Target, 2-amino-4-hydroxy-6-hydroxymethyldihydropteridine pyrophosphokinase from Acidobacteriota: MYKDVYLSLGSNLGDRTANLNRAISGLGELGQVVAVSSFYETEPMGFAAQPWFLNCAVKLGTEKMPKQLLSVVLDLEQQMGRRRVQKDGPRIIDIDILLFGNSIIDTKGLVVPHPAMHQRRFVLEPLAEIAAEVRHPVFKRTVRELRDALPPGQSVKRIEHSSPRMNVEQRK

Starting nanobody, numbered sequentially like the target: QVQLVESGGGLVQAEGSLRLSCLVSGDIFDLGVVGWYRQAPGKQREFVARIFFGVLPDYADSVRGRFTISKDNSKKTLYLQMGSLQPEDTAVYYCRLRTEGEYWGQGTQVTVSS

Predicted complex (target, then binder):
């Protein structure tokens, strides 16, 4: 069954733009990339000094089951050289599954909706660009409403236009 | 470090009640899915009850109507009120917190005698 899946991508190591674009290309081999948000430069969470992130959100159409999608996403991260030198340290790529249609999932390795998305401006700001009216299946609130409810905090700044060459459909 | 410490287990007669507690240390108590699992001797660990994101409770069919999950955010404590206990509820009960990581307690034994 075809599902709209929303993902968050992040990079704060190496050529962050190239890393995000490579991940988006990889997702296009796993499903239909329907929309890609602008890239956002974001302040790292926590107190450890580390480079700022580039983040974006992706809408992916797929017929894969959640466990299958998780497996291929993890493979993509590994292929891109994801290394954990330190817990929560800099990384070439992170790909998180945020929403999988209206599913509520708690299985080994996968919780959907993503357990922290509703508290993270670096997730909700890019996601609202491409999915403002999508409802969180647990809170029954839209992505826009969740974003607007966030307290002031971490810097999240849209980067001047990133190339939309990843898909035939471009959101505005 | 996140640690989970269960308490409240013990021996109880059938049809009795127990209240389990799980104290969660650390700053991430409210960020995920908290719940209870159990494992009887010779069986796989099975789901009992959980709360998604602090708002949506979910129960295994075998305990629905008899068990109630709740939490106290100010005390960082998860509760399982178990009523109408039967011998088949005998198990080690584990507290679980799922965020981006997964954390388990050491378990507390519940024994229901007939």

All structures and binding changes described here are computational predictions, not measurements.

Trial 1. What does D30S+V33A+F52W do to the starting design, the first baseline?

Result: Computed binding goes down, and the baseline stays. The binder's Phe52 rests against target Ile104 and Asp106, and the larger Trp52 also reaches Ile105. Ser30 brushes target Pro115, His118 and Gln119, where Asp30 has no lasting contact, while Ala33 loses valine's faint touch on target Val111. Binder Phe53 also picks up target His118. With contacts mostly gained, they do not explain the decline.

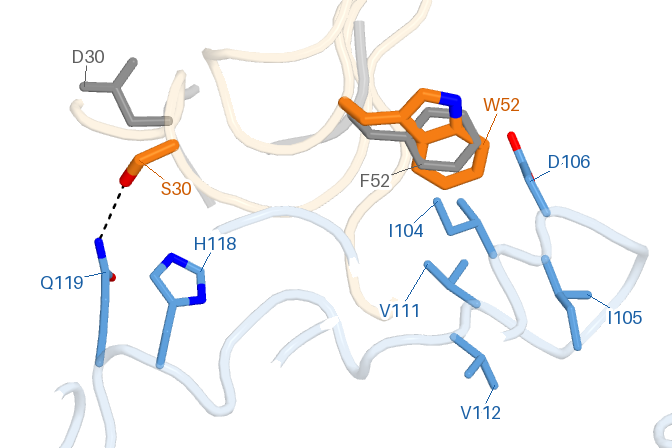
F52W and D30S are shown near target Ile104, Ile105, Asp106, His118 and Gln119, with old side chains gray, new ones orange and target residues blue. In every panel, a dashed line is a polar contact in that particular model; some don't hold up in repeat predictions, and the text doesn't count them.

Trial 2. How does F52L+R96K+E100Q fare?

Result: It is far inferior by the score, and the binder cannot be placed reliably. In the baseline, Arg96 and Glu100 of the binder's CDR3 loop form salt bridges with target Asp106 and Arg120, respectively. Glutamine removes one charge, lysine keeps the other with different geometry, and leucine takes away the ring at binder position 52. Any of these could contribute.

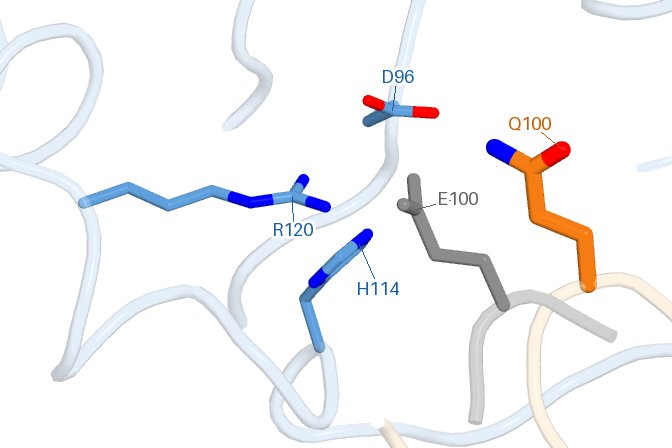
E100Q is shown with target Asp96, His114 and Arg120.

Trial 3. What follows from F29K+D30S+V55I?

Result: Computed binding goes up, and this variant becomes the baseline. In the binder's CDR2 loop, Val55 lies against target Phe139, whereas Ile55 covers both Val138 and Phe139. Burying more of this nonpolar patch is a plausible benefit, although the replacement is not tested alone. In CDR1, position 29 has no stable target contact before or after, and Ser30 only grazes target Gln119. Elsewhere, binder Leu56 shifts from target Val138 to Ile104, Leu31 leaves target Gln119, and Arg98 loses its hydrogen bond to the backbone of target Thr107.

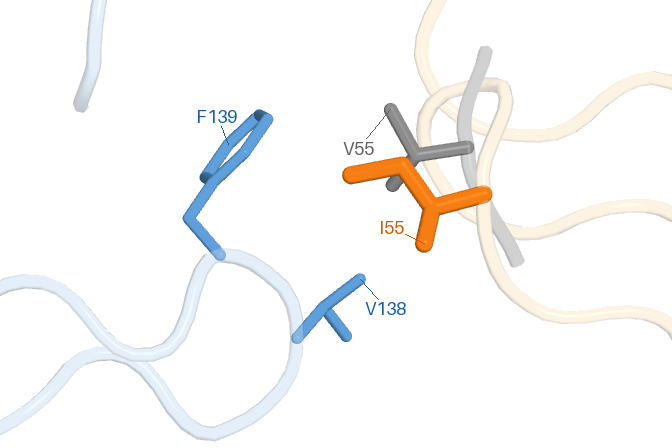
V55I is shown beside target Val138 and Phe139.

Trial 4. How does G32S+F52Y+L56K compare with this baseline?

Result: The combination is expected to hurt greatly, and it yields no trustworthy bound structure. In the baseline, binder Gly32 skims target Pro115, while Phe52 and Leu56 both lean on target Ile104. Bringing a hydroxyl and a charge next to that nonpolar side chain may be costly, since polar groups need partners when they leave water.

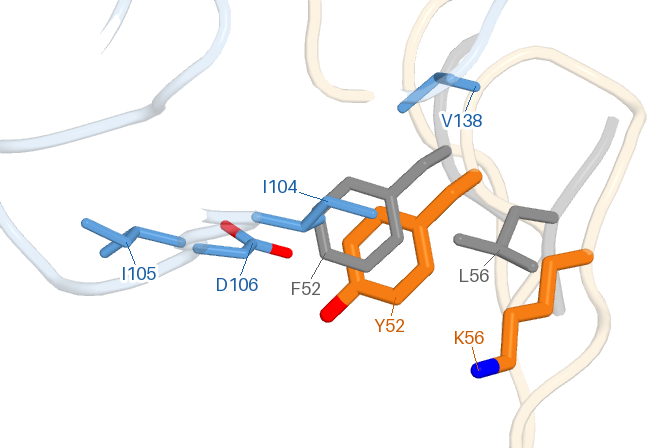
F52Y and L56K appear with target Ile104, Ile105, Asp106 and Val138.

Trial 5. What happens with F53A+I55F+L56M, all in CDR2?

Result: Computed binding drops steeply, and the binder's placement becomes uncertain. The baseline's Phe53 nestles among target Pro113, Pro115, His118, His136, Val138 and Phe139, a ring-rich pocket well suited to an aromatic side chain. Alanine would leave much of it empty, though the bulkier Phe55 and more flexible Met56 on the binder may share responsibility.

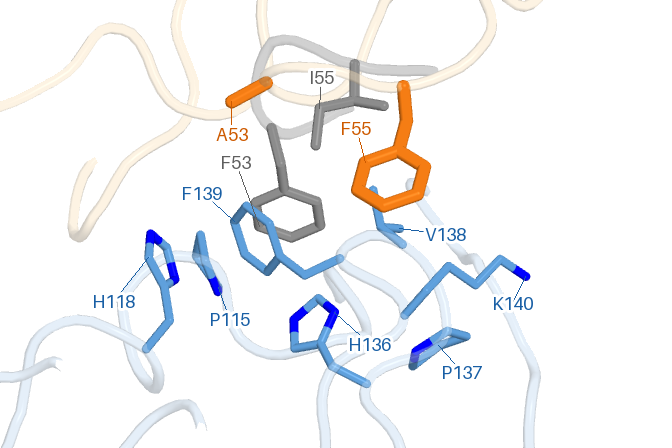
F53A and I55F are laid onto the earlier design's pose, near target Pro115, His118, His136, Val138 and Phe139.

Trial 6. What is the effect of G32N+L56F?

Result: By the score, the variant is much inferior, with no dependable model of the complex. Both replacements add bulk to the binder, asparagine where glycine approaches target Pro115 and phenylalanine where leucine meets target Ile104. Crowding or a change in loop shape is possible, but the two replacements cannot be separated.

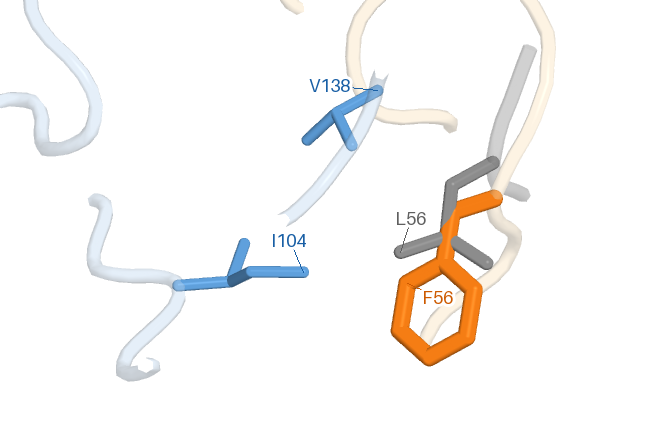
L56F is shown with target Ile104 and Val138.

Trial 7. Where does S30T+F52Q leave the design?

Result: Computed binding falls sharply, and no convincing binding arrangement emerges. The baseline's Ser30 makes only glancing contact with target Gln119, whereas its Phe52 lies along target Ile104, Ile105 and Asp106. Trading that flat hydrophobic ring for a polar amide seems the likelier cause.

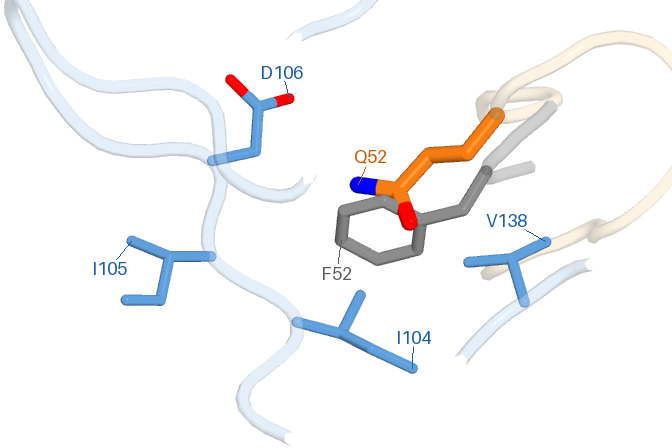
F52Q appears beside target Ile104, Ile105, Asp106 and Val138.

Trial 8. What does F52W+T99W bring?

Result: This pair is expected to hurt substantially. Binder Trp52 meets the same target residues as phenylalanine, and Trp99 in CDR3 merely brushes target Pro115, as threonine does. Binder Arg50 loses its hydrogen bond to the backbone of target Asp106, and Leu56 comes away from target Ile104. The larger rings find no new partners and may disturb their neighbours, but these contacts need not account for so large a drop.

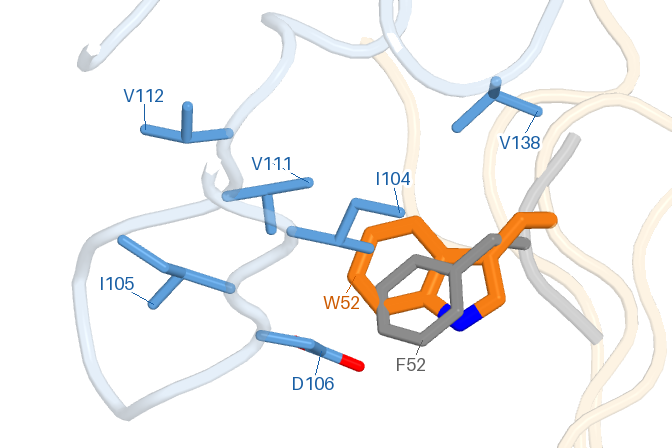
F52W is shown among target Ile104, Ile105, Asp106, Val111, Val112 and Val138.

Trial 9. How does the design respond to G32Q+E100V?

Result: Computed binding goes far down. The baseline's Glu100 sits against target His114 and Arg120 and pairs with the arginine's positive charge. Valine cannot make that salt bridge and touches the area only lightly, while binder Gln32 loses glycine's slight contact with target Pro115. A new salt bridge between binder Arg98 and target Asp106 does not compensate. The missing charge at position 100 is a reasonable, though unisolated, explanation.

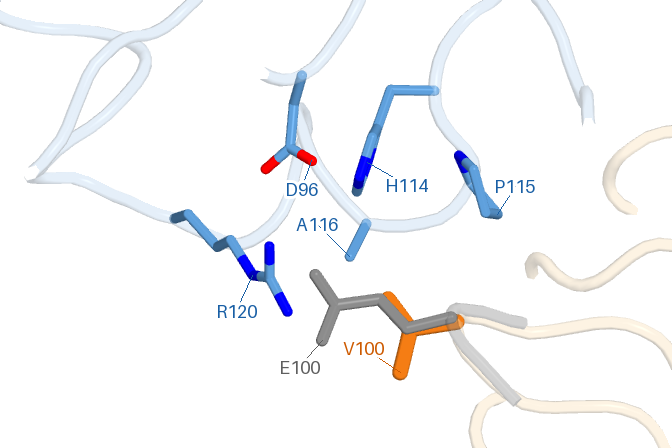
E100V is shown with target Asp96, His114, Pro115, Ala116 and Arg120.

Trial 10. What comes of F53W+R96H+E100N?

Result: It is markedly inferior by the score, and its position on the target is unresolved. Histidine is shorter than arginine and mostly neutral, and asparagine is uncharged, so the salt bridges these positions make with target Asp106 and Arg120 are probably lost. Tryptophan may also be too large for the pocket that holds binder Phe53.

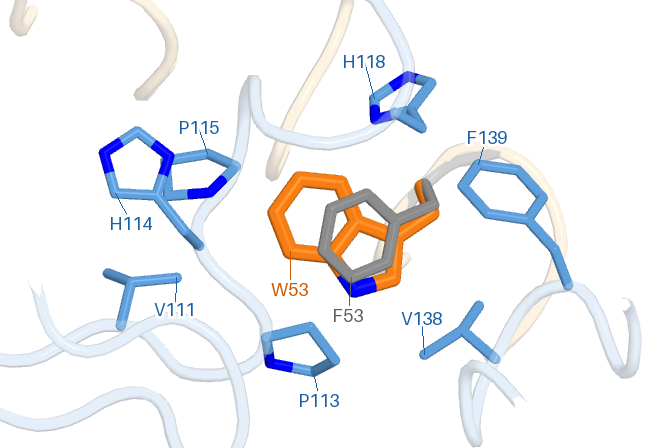
F53W appears among target Pro113, His114, Pro115, His118, Val138 and Phe139.

Trial 11. How does F53I+R96E+R98N turn out?

Result: These replacements are expected to hurt severely, and no reliable complex is predicted. Binder Glu96 would face target Asp106 with a like charge, turning attraction into repulsion. Isoleucine lacks the flat ring of binder Phe53, and asparagine lacks the long chain that binder Arg98 lays against target Val111. Each is a possible cause.

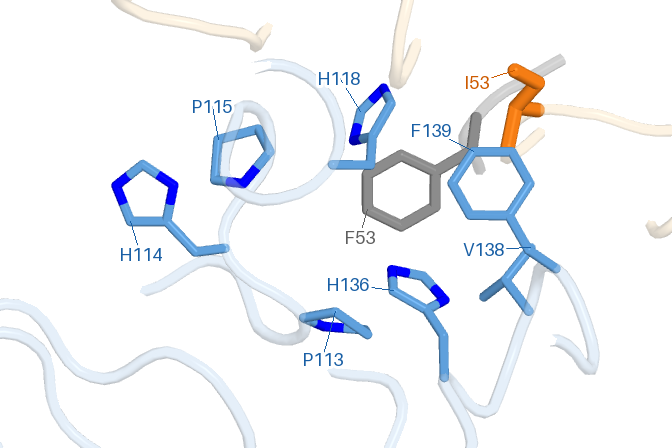
F53I is laid onto the earlier design's pose, among target Pro113, Pro115, His118, His136, Val138 and Phe139.

Trial 12. What does K29P+L31I+F52W do?

Result: Computed binding goes down by a wide margin. On the binder, Ile31 gains packing against target His118 and Gln119, Arg98 regains its hydrogen bond to target Thr107, and Trp52 keeps phenylalanine's partners. However, Arg50 loses its packing and backbone hydrogen bond with target Asp106, and Leu56 parts from target Ile104. Pro29, like lysine, makes no lasting target contact, though it could constrain CDR1. These mixed changes give no clear explanation.

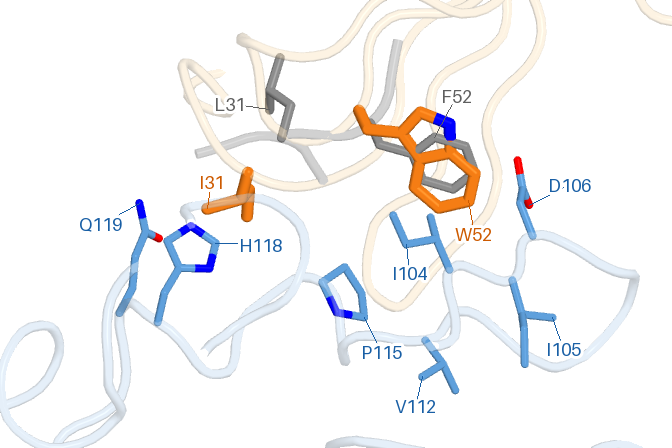
F52W and L31I are shown with target Ile104, Ile105, Asp106, His118 and Gln119.

Trial 13. What is the outcome of G32A+G101D?

Result: The variant is superior by the score and becomes the baseline. Where binder Gly32 only skims target Pro115, alanine's methyl group settles against the proline ring, a natural nonpolar match. Binder Arg98 adds a salt bridge to target Asp106 and a hydrogen bond to the backbone of target Thr107, while Leu56 loosens from target Ile104. Position 32 may suit a methyl better than the polar serine, asparagine and glutamine tried earlier. Binder Asp101, like the glycine before it, has no stable target contact, but it could contribute by shaping CDR3.

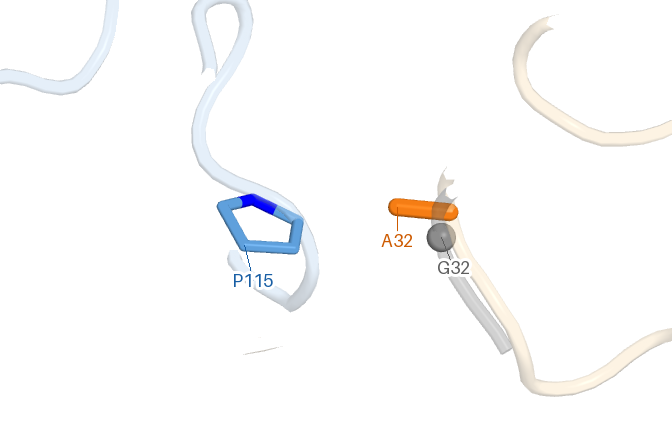
G32A is shown beside target Pro115.

Trial 14. How does R50Y+F53K+I55F compare with the new baseline?

Result: Computed binding plunges, leaving no credible bound arrangement. The baseline's Arg50, in CDR2, holds target Asp106 through packing, a salt bridge and a backbone hydrogen bond, and tyrosine cannot supply the charge. Binder Lys53 would put a charge into a largely nonpolar pocket, while Phe55 may crowd target Val138 and Phe139.

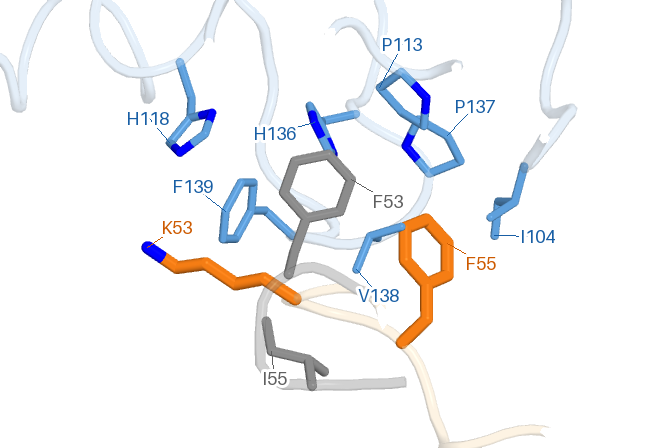
F53K and I55F are laid onto the earlier design's pose, near target Pro113, His118, His136, Val138 and Phe139.

Trial 15. What happens with R50N+L56I+R98Y?

Result: The set is expected to hurt a great deal, and its contacts cannot be assigned with confidence. It removes two binder arginines that pair with target Asp106 in the baseline. Binder Leu56 only grazes target Ile104 and Val138, so the lost positive charge seems more important than the switch to isoleucine.

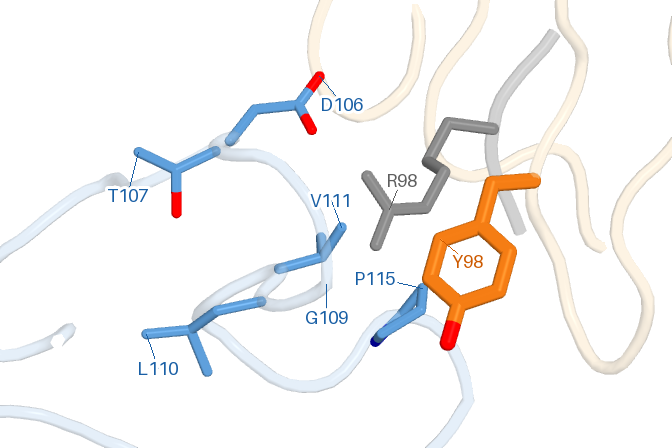
R98Y appears with target Asp106, Thr107, Gly109, Leu110, Val111 and Pro115.

Trial 16. What does V33A+F52W do on this baseline?

Result: Computed binding is about level, and the baseline is kept. Binder Ala33 has a lighter contact with target Asp106 than valine, Trp52 retains target Ile104 and Asp106, and Ser30 gains packing against target Pro115 and Ala116. Binder Arg50 again loses its packing and backbone hydrogen bond with target Asp106, so that loss alone is unlikely to explain the large declines in trials 8 and 12. Tryptophan at position 52 appears tolerable in some settings.

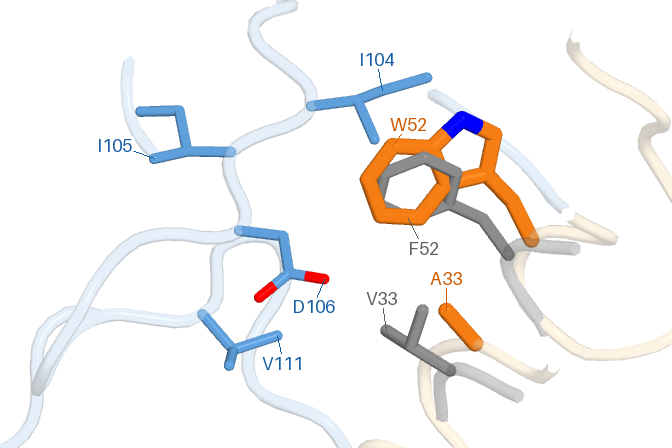
F52W and V33A are shown near target Ile104, Ile105, Asp106 and Val111.

Trial 17. How does I55L+L56I+R98K fare?

Result: It is far inferior by the score, although each replacement is conservative. Binder Leu55 still covers target Val138 and Phe139, and Ile56 packs against Val138. Binder Lys98 stays on target Val111 but lacks arginine's salt bridge to Asp106 and hydrogen bond to the Thr107 backbone. This suggests that arginine's reach and forked, hydrogen-bonding tip matter beyond its charge, though the altered branching at positions 55 and 56 may also count.

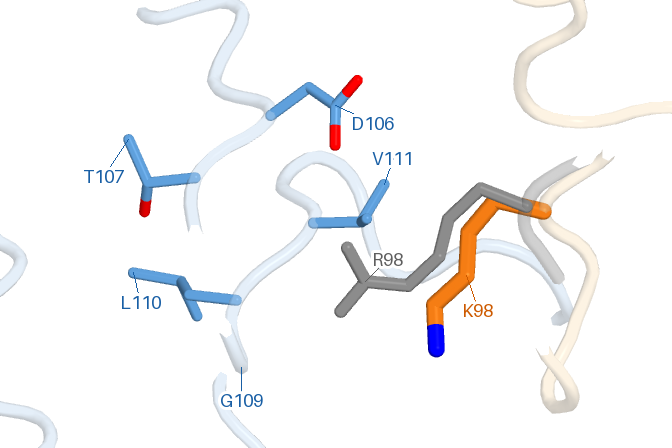
R98K is shown with target Asp106, Thr107, Gly109, Leu110 and Val111.

Trial 18. What follows from F52Y+F53L+R98Y?

Result: Computed binding goes down heavily, and the binder has no well-defined placement. Its Tyr52 adds a hydroxyl near target Ile104, Leu53 offers the pocket less surface than phenylalanine, and Tyr98 cannot form a salt bridge with target Asp106. Their individual shares are unknown.

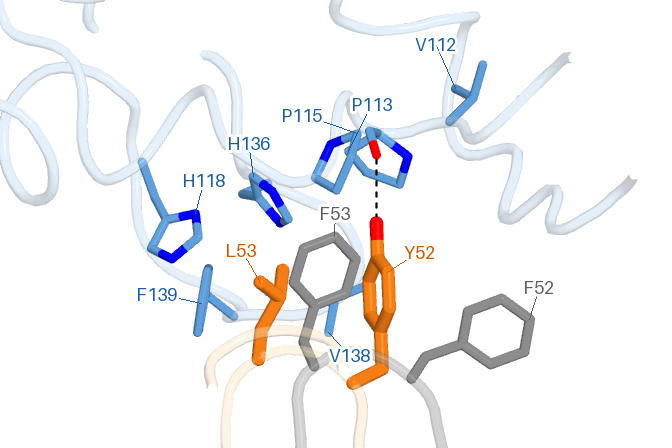
F53L and F52Y appear with target Pro113, Pro115, His118, His136, Val138 and Phe139.

The best design overall comes from trial 13 and carries F29K+D30S+G32A+V55I+G101D. It is superior to the start by the score, and its interface is predicted with confidence.

Final sequence: QVQLVESGGGLVQAEGSLRLSCLVSGDIKSLAVVGWYRQAPGKQREFVARIFFGILPDYADSVRGRFTISKDNSKKTLYLQMGSLQPEDTAVYYCRLRTEDEYWGQGTQVTVSS

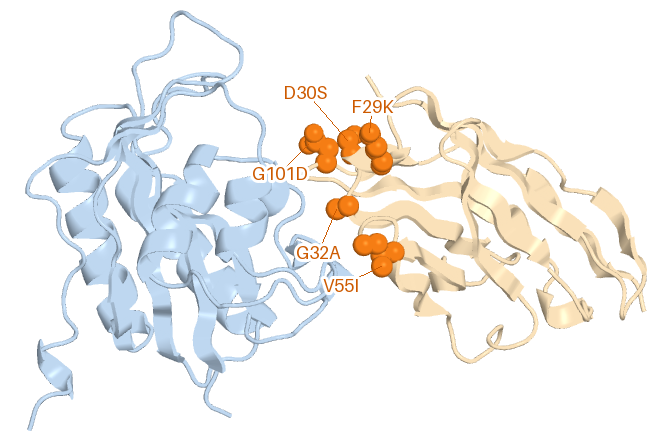
The whole final complex is shown with the target pale blue, the binder pale orange and the side chains that differ from the start as orange spheres.

Because every trial combines replacements, preferences at single positions remain inferences. The predictions favor a binder that surrounds target Asp106 with arginines at positions 50, 96 and 98, the last also reaching target Thr107 and Val111. They favor glutamate at binder position 100, which pairs with target Arg120 and hydrogen-bonds to His114 despite the nearby negative charge of target Asp96.

For packing, they favor binder Phe53 in the pocket lined by target Pro113, Pro115, His118, His136, Val138 and Phe139, with Ile55 alongside. Binder Phe52 covers target Ile104 and Asp106, Val33 also meets Asp106, and the small Ala32 fits against target Pro115.

The predictions argue against removing or reversing the salt-bridging charges, even trading those arginines for lysine. They also disfavor replacing binder Phe53, removing the ring at position 52, or putting polar side chains at positions 32 and 52. Extra bulk shows no predicted advantage either, as no variant with a new or larger aromatic ring at binder position 52, 53, 55, 56 or 99 surpasses its baseline.